Student: How can a binder grip a site where charged side chains and histidines surround just a few greasy residues? The target is a bacterial DinB-like domain-containing protein.

Target sequence: MKVEERAQLINQYREGITLVEDALQGVSEAELDYQPTPERWTIRQIIHHLADSEITSGIRLRRLLAEESPDIISYDQDYFAIALRYNLRPIESALQLYKWVRTTTLEILEFMDVEQWNRKGNHSEIGEYSATLWLQLYAEHGINHARQIRANREAFERSKR

Starting binder: MLSELLSLPREERFKEIVKRFAENPKLIASLTEEEFNELIEVLKENADDPGFGVTFSEGMKLREAFEEGGQDKYPGAEEFLSLINQIIDHFI

The predicted pose of the binder on its target:
């Protein structure tokens, strides 16, 4: 991976914090709990997913750097939403957790050398999992869920007719 | 081949397309521009309902296949990758 390409992915990873905040400007409790279809998450669920995914991504990166060939275990995101009661919980602490886990992870990324970017573990579903792959997977995660939040808000507005 | 897959019901169509291209990545490079645009529309239908009937491994194989064989061939390359990543984001 080129240095410029990596820097761009890190910038996208950073932008996710602001883009999620911007997508939630003026959001109401009714918007948070609107479910557009049975298959889609509510905005409240998306926010708690962002927080728990950030915990997961944060520990994965740290283990890739600090452990030899760590096992990276997949998790059931849909079952997490049910078991951890996403639709019953307020969003503020989840947003803060998302922000601060990502912020401290960004501090680590800034000091990584070439050997650290090449460190690898074993993902339970996809096999070899490097710190470079980690960045490629998580760079757009916040950006894409911010867009999903906006799509839900648009669907809510259409539903009020 | 793609036309046959596009004739399936919406929920079966997406799953079968992802499975077929994950199993044979070279198929992406063989698409016409029109077929590629039809593939983009299928991904758009599922971008806000990720993981419907597919696995994380299948999504990653589709992404890898496009990066290896198709990303410089089609005008919609950046949109295709963005849509795949939106689907994958459910699993990470």
């Amino acid at each position: 991976m080129k240095v410029e390409e990596r820097a761009q992915l890190i910038n996208q990873y950073r932008e996710g914090i602001t883009l999620v905040e911007d997508a939630l400007q003026g959001v109401s409790e009714a918007e948070l709990d609107y479910q557009p279809t049975p298959e889609r998450w509510t905005i409240r669920q998306i926010i708690h997913h962002l927080a728990d995914s950030e915990i997961t991504s944060g520990i994965r990166l740290r283990r890739l750097l600090a452990e030899e060939s760590p096992d990276i275990i997949s998790y059931d995101q849909d079952y997490f939403a049910i078991a951890l009661r996403y639709n019953l919980r307020p969003i503020e602490s989840a947003l803060q957790l998302y922000k601060w886990v990502r912020t401290t992870t960004l501090e680590i990324l800034e000091f990584m050398d070439v050997e650290q970017w090449n460190r690898k573990g074993n993902h339970s579903e996809i096999g070899e999992y490097s710190a470079t792959l980690w960045l490629q997977l998580y760079a757009e995660h916040g950006i894409n869920h911010a867009r999903q939040i906006r799509a839900n808000r648009e669907a809510f507005e259409r539903s009020k007719r | 081949m793609l036309s046959e897959l596009l004739s399936l019901p919406r929920e079966e169509r997406f799953k079968e397309i992802v499975k077929r291209f994950a199993e044979n990545p070279k198929l992406i490079a063989s698409l016409t521009e029109e077929e590629f645009n039809e593939l983009i529309e299928v991904l758009k239908e599922n971008a806000d309902d990720p993981g419907f009937g597919v696995t994380f491994s299948e999504g990653m194989k589709l992404r890898e296949a496009f990066e290896e064989g198709g990303q410089d061939k089609y005008p919609g390359a950046e949109e295709f990758l963005s849509l795949i990543n939106q689907i994958i984001d459910h699993f990470i």

Tutor: It has to cover the hydrophobic parts while giving polar groups partners. Binder F56 and M60 lie against target I126 and L137, the binder's C-terminal backbone forms hydrogen bonds, and a binder loop meets target E39 and R40. All structures and outcomes here are a model's predictions, plausible but unverified by measurement.

Student: What do the binder replacements F56Y, D89L and F91Y do?

Tutor: That design is predicted to bind far worse. Originally, binder F56 touches target H123, I126 and L137, binder D89 hydrogen-bonds to target N144, and binder F91's backbone bonds to target Q77. The variant has no reliable pose, so no single replacement can be blamed.

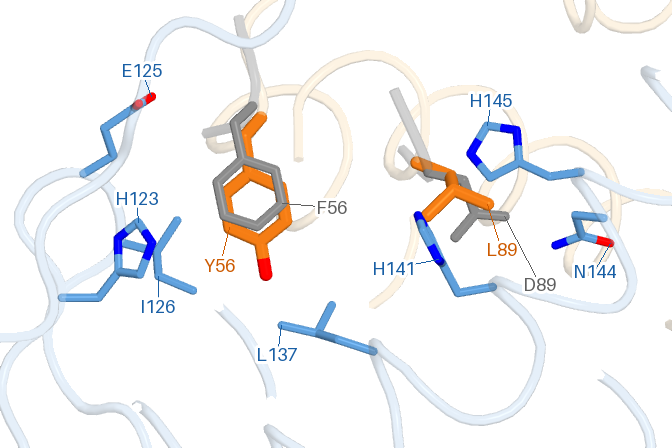
D89L and F56Y laid onto the earlier pose near target I126, L137 and N144, with old side chains gray, new ones orange and target residues blue. Dashes in these pictures mark polar contacts in a single prediction; the text follows the consensus of the predictions, so the two can differ.

Student: What about D48K and D49S?

Tutor: The pair is computed to be unfavorable. Binder D48 loses its salt bridge to target R147, neither new residue keeps a stable contact, and the binder sits differently. Lysine may be repelled by target R40 and R147.

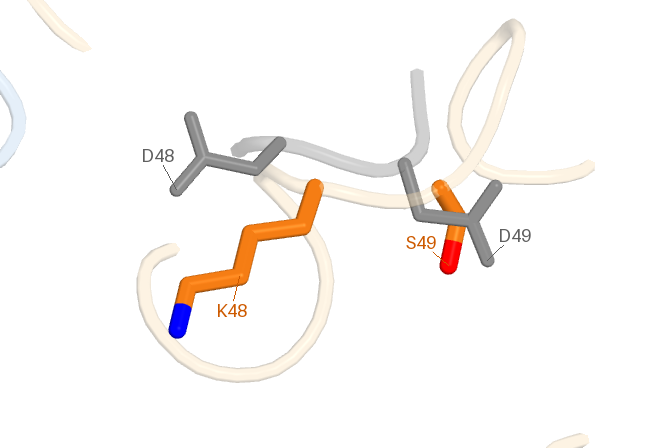
D48K and D49S, with the old binder laid onto the new pose.

Student: And D89S with I92L?

Tutor: They are predicted to be neutral. Binder S89 keeps the hydrogen bond to target N144 but loses the histidine contacts. Leucine, like isoleucine, fits against target L137, Y138 and H141. The starting design remains the current lead.

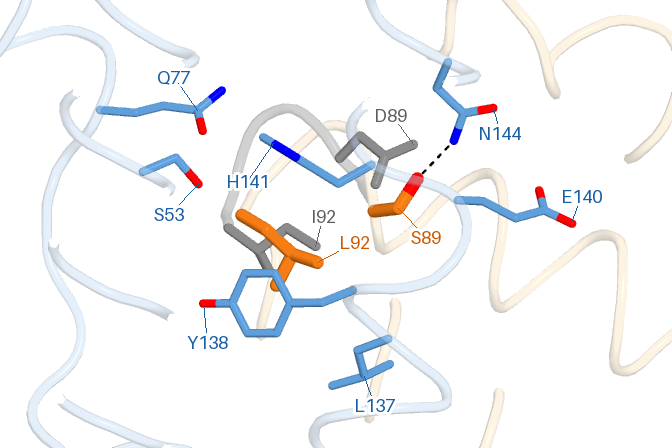
I92L and D89S near target L137, Y138, H141 and N144.

Student: What does D48F do alone?

Tutor: It is predicted to be strongly deleterious. Aspartate's contacts with target R40 and R147 give way to an uncertain pose. Its charge may help hold this version of the loop in place.

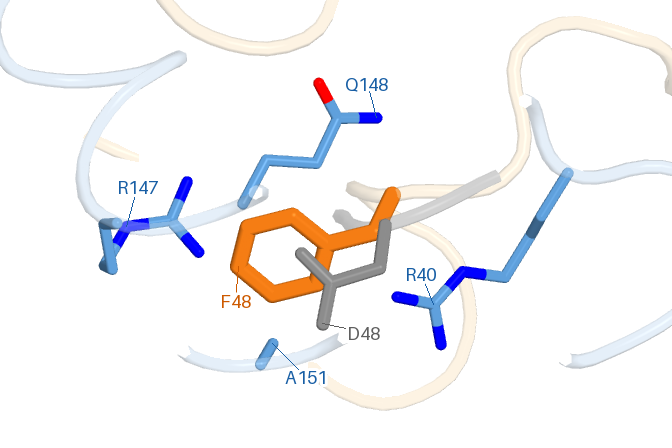
D48F laid onto the earlier pose near target R40, R147, Q148 and A151.

Student: How does F91R fare?

Tutor: This design is predicted to bind better and becomes the current lead. Arginine keeps the backbone hydrogen bond to target Q77 and adds a salt bridge to target D78. That charge pairing probably explains the gain, although binder H90 gives up its own bond to that aspartate.

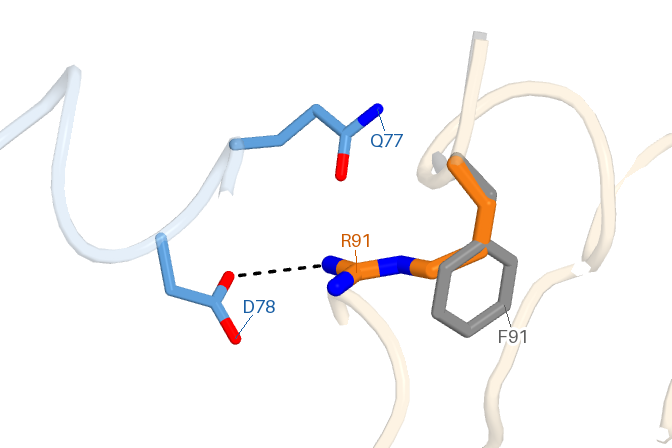
F91R beside target Q77 and D78.

Student: What follows from adding E45N, D49Q and P50W?

Tutor: Predicted binding is about the same. Binder E45's backbone bond and D49's salt bridge, both to target R40, disappear. Where proline touches target W41, tryptophan reaches target R40, I46 and Q148, perhaps offsetting those losses.

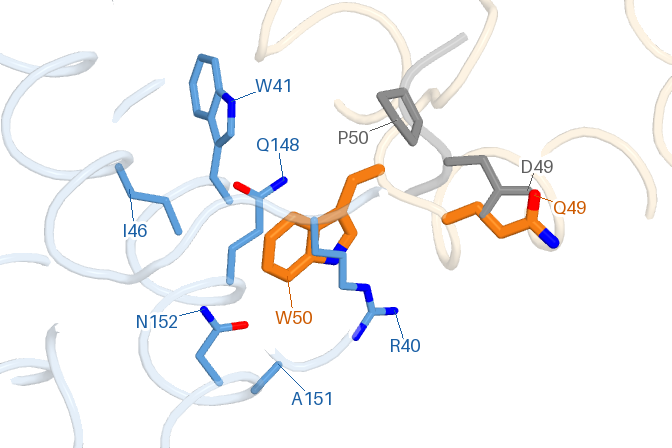
P50W and D49Q near target R40, W41, I46 and Q148, with the old binder laid onto the new pose.

Student: And D48L, S57R and H90F?

Tutor: Together they are computed to be neutral. Leucine keeps aspartate's contacts with target R40 and Q148, and arginine retains the backbone bond to target E125. Phenylalanine stays against target W41 and H145, trading a hydrogen bond to target Q148 for nonpolar contact.

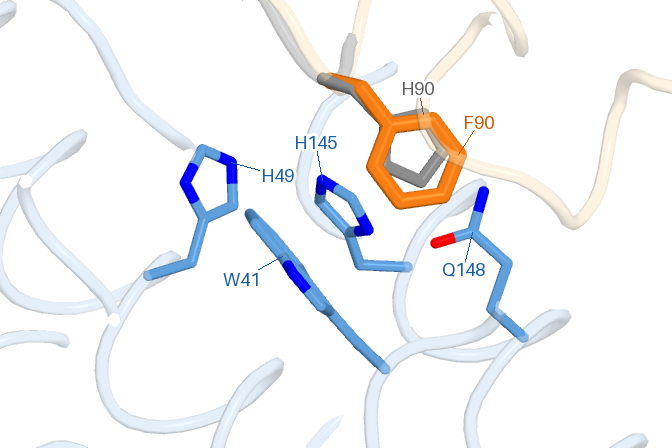
H90F among target W41, H49, H145 and Q148.

Student: What about D49E, F56S and S57K?

Tutor: Binding is predicted to be much worse, with no dependable pose. In the current lead, binder D49 pairs with target R40, while binder F56 covers target H123, E125, I126 and L137. Serine is probably too small and polar for that patch, though the other replacements may contribute.

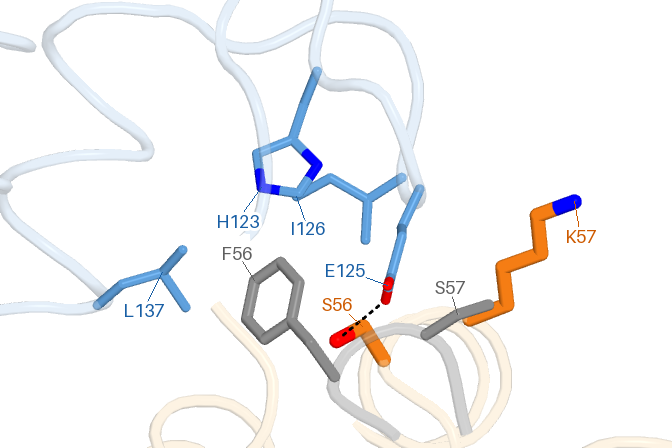
F56S and S57K near target H123, E125, I126 and L137.

Student: What happens with D48F, P50R and F52G?

Tutor: The combination is predicted to be beneficial and joins binder R91 in the current lead. Binder F48 extends aspartate's contacts with target R40 and Q148 to R147 and A151. Binder R50 keeps proline's contact with target W41, adding hydrogen bonds to the target's P38 and E39 backbone and a salt bridge to its D78. Binder G52 loses touch with target E39. Since D48F alone is deleterious in the starting design, the ring seems to depend on its surroundings, perhaps arginine's anchoring or glycine's flexibility.

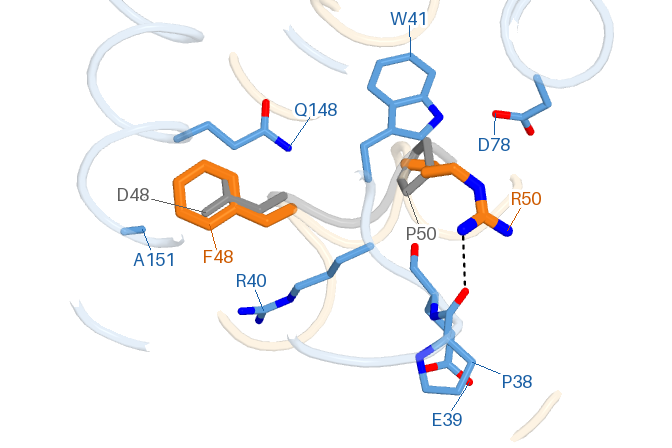
P50R and D48F near target P38, E39, R40, W41, D78 and Q148.

Student: How about H90Y?

Tutor: It is predicted to be neutral. Tyrosine, like histidine, rests against target W41 and H145 and hydrogen-bonds to target Q148, so either polar ring seems to serve.

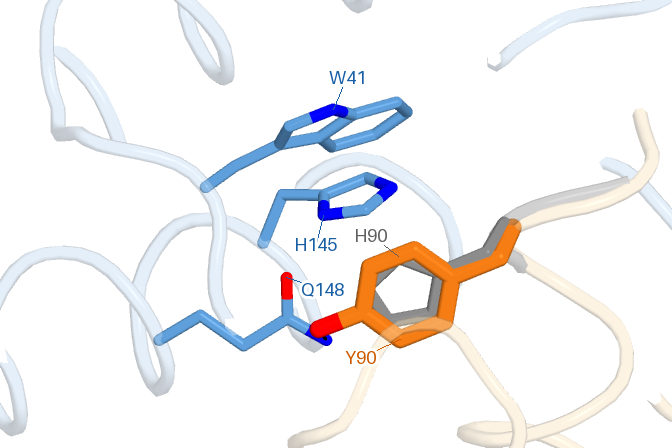
H90Y beside target W41, H145 and Q148.

Student: And E45N alone?

Tutor: Computed binding is essentially unchanged, and the current lead stays. Glutamate only grazes target R40 and asparagine has no lasting contact, so little seems at stake.

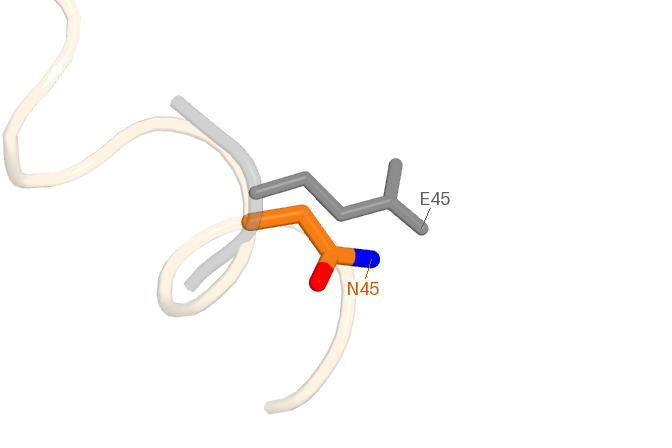
E45N on the binder.

Student: What do D89S and R91F do?

Tutor: They are computed to be favorable, and both carry forward. Binder S89 keeps hydrogen bonds to target H141, H145 and N144, though not H49. Binder F91 keeps its backbone bond to target Q77 but gives up the salt bridge to target D78. Binder N85 and Q86 gain hydrogen bonds with target N144. Possibly binder R50, already paired with target D78, makes another arginine dispensable, while the smaller serine lets the helix settle. Neither replacement is isolated here.

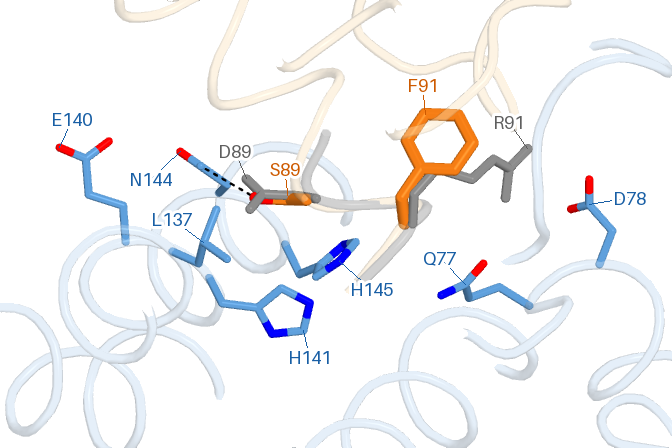
D89S and R91F near target Q77, D78, H141, N144 and H145.

Student: What about R50L, F56Y and R63F?

Tutor: The set is predicted to be strongly deleterious, and its pose is uncertain. Leucine cannot reproduce binder R50's polar links to target P38 and D78, and tyrosine brings a hydroxyl to binder F56's largely greasy patch. Either could matter, whereas binder R63 only brushes target Q136 and L137 beforehand.

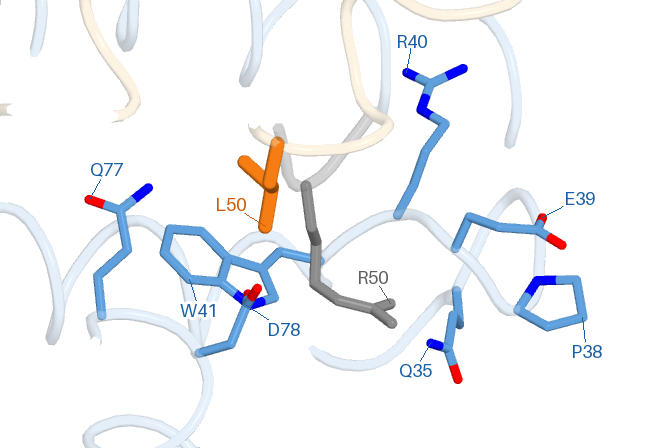
R50L near target P38, E39, R40, W41 and D78.

Student: And F56S with F91Y?

Tutor: This design is predicted to bind far worse. Serine merely skims target E125 and I126, tyrosine loses the backbone bond to target Q77, and the binder shifts. Losing hydrophobic cover is a plausible cause, but the effects cannot be separated.

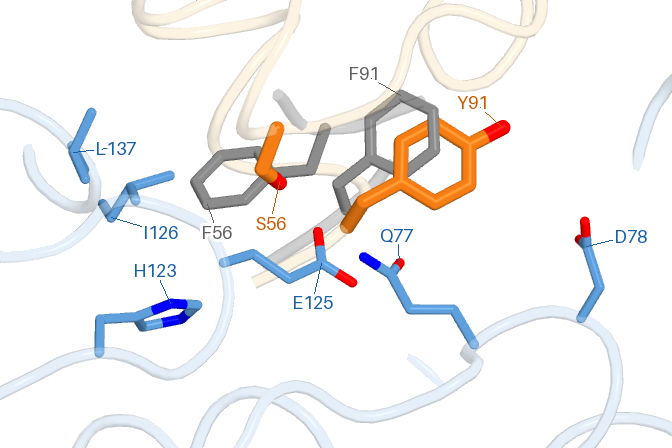
F56S and F91Y near target Q77, D78, E125, I126 and L137.

Student: How do F48G, D49E and H90F fare?

Tutor: They are computed to be highly unfavorable. Glycine removes the ring lying against target R40, R147, Q148 and A151. Binder E49 loses the salt bridge to target R40 and sits near the like-charged target E39. Binder F90 still touches target W41 but cannot hydrogen-bond to target D78. Each change may contribute.

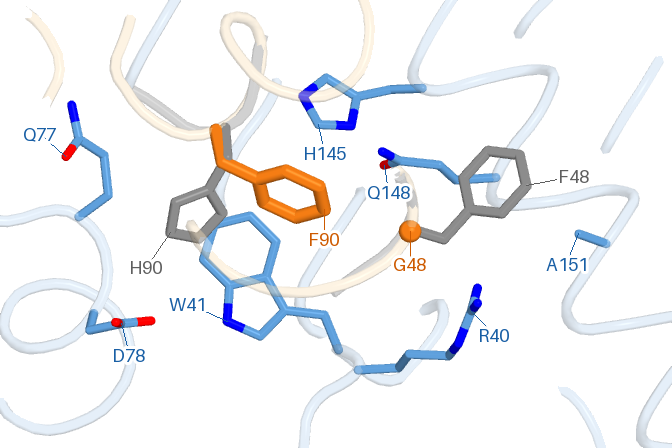
H90F and F48G near target R40, W41, D78, Q148 and A151.

Student: What about Q86L and I88Q?

Tutor: Much worse binding is predicted. Leucine still touches target N144 but lacks glutamine's hydrogen bonds to that residue's backbone and to target R147. Binder I88 hardly reaches target L137, so any cost of making it polar may arise within the binder.

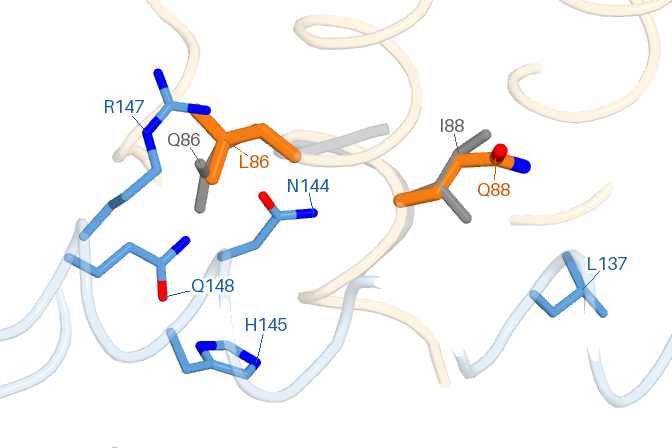
Q86L and I88Q near target L137, N144 and R147.

Student: And G52L?

Tutor: The replacement is predicted to be neutral and is not kept. Leucine brushes target E39 where glycine has no stable contact, while binder R50 loses contacts with target P38, E39 and R40. The contacts do not explain why that costs so little.

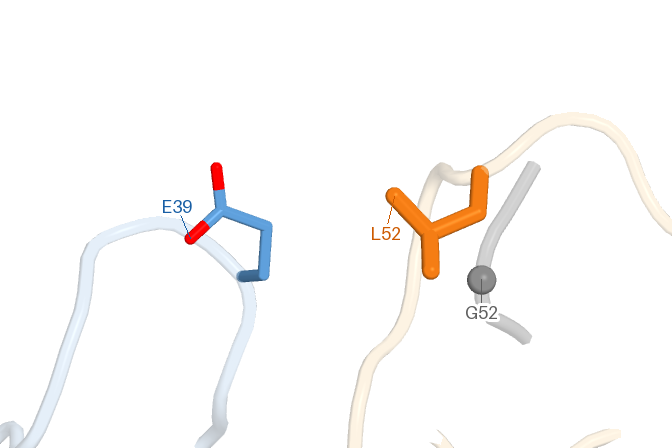
G52L beside target E39.

Student: Which design is best overall?

Tutor: The one carrying D48F, P50R, F52G and D89S, which is predicted to bind far better than the start.

Final binder: MLSELLSLPREERFKEIVKRFAENPKLIASLTEEEFNELIEVLKENAFDRGGGVTFSEGMKLREAFEEGGQDKYPGAEEFLSLINQIISHFI

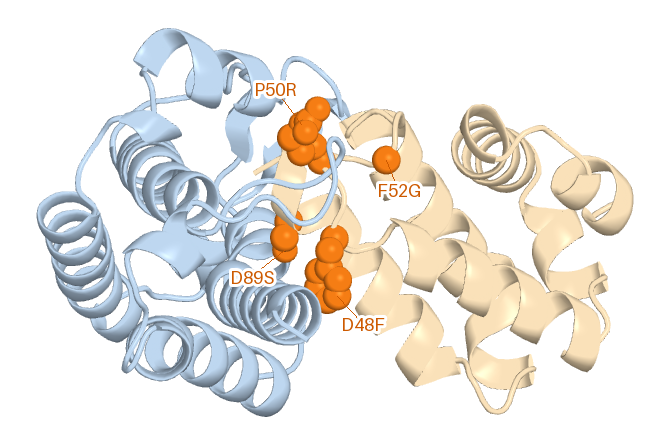
The final complex, with the target pale blue, the binder pale orange and side chains that differ from the start as orange spheres.

Student: So what does this target want from a binder?

Tutor: The predictions favor hydrophobic side chains at binder positions 56, 60 and 92, around target I126, L137 and Y138. In the loop, they favor binder F48, R50 and G52 together, with binder D49 paired to target R40. Target D78 appears to welcome an arginine, from binder position 50 or 91. Along the binder's last helix, they favor hydrogen-bonding Q86 and small, polar S89 facing target N144, and a ring at binder position 90 against target W41.

They argue against replacing binder F56 with serine or tyrosine, stripping the polar groups from binder R50 or Q86, and putting lysine or glycine at binder position 48, though all these warnings come from combined replacements. They also disfavor adding binder F48 to the otherwise unchanged starting design.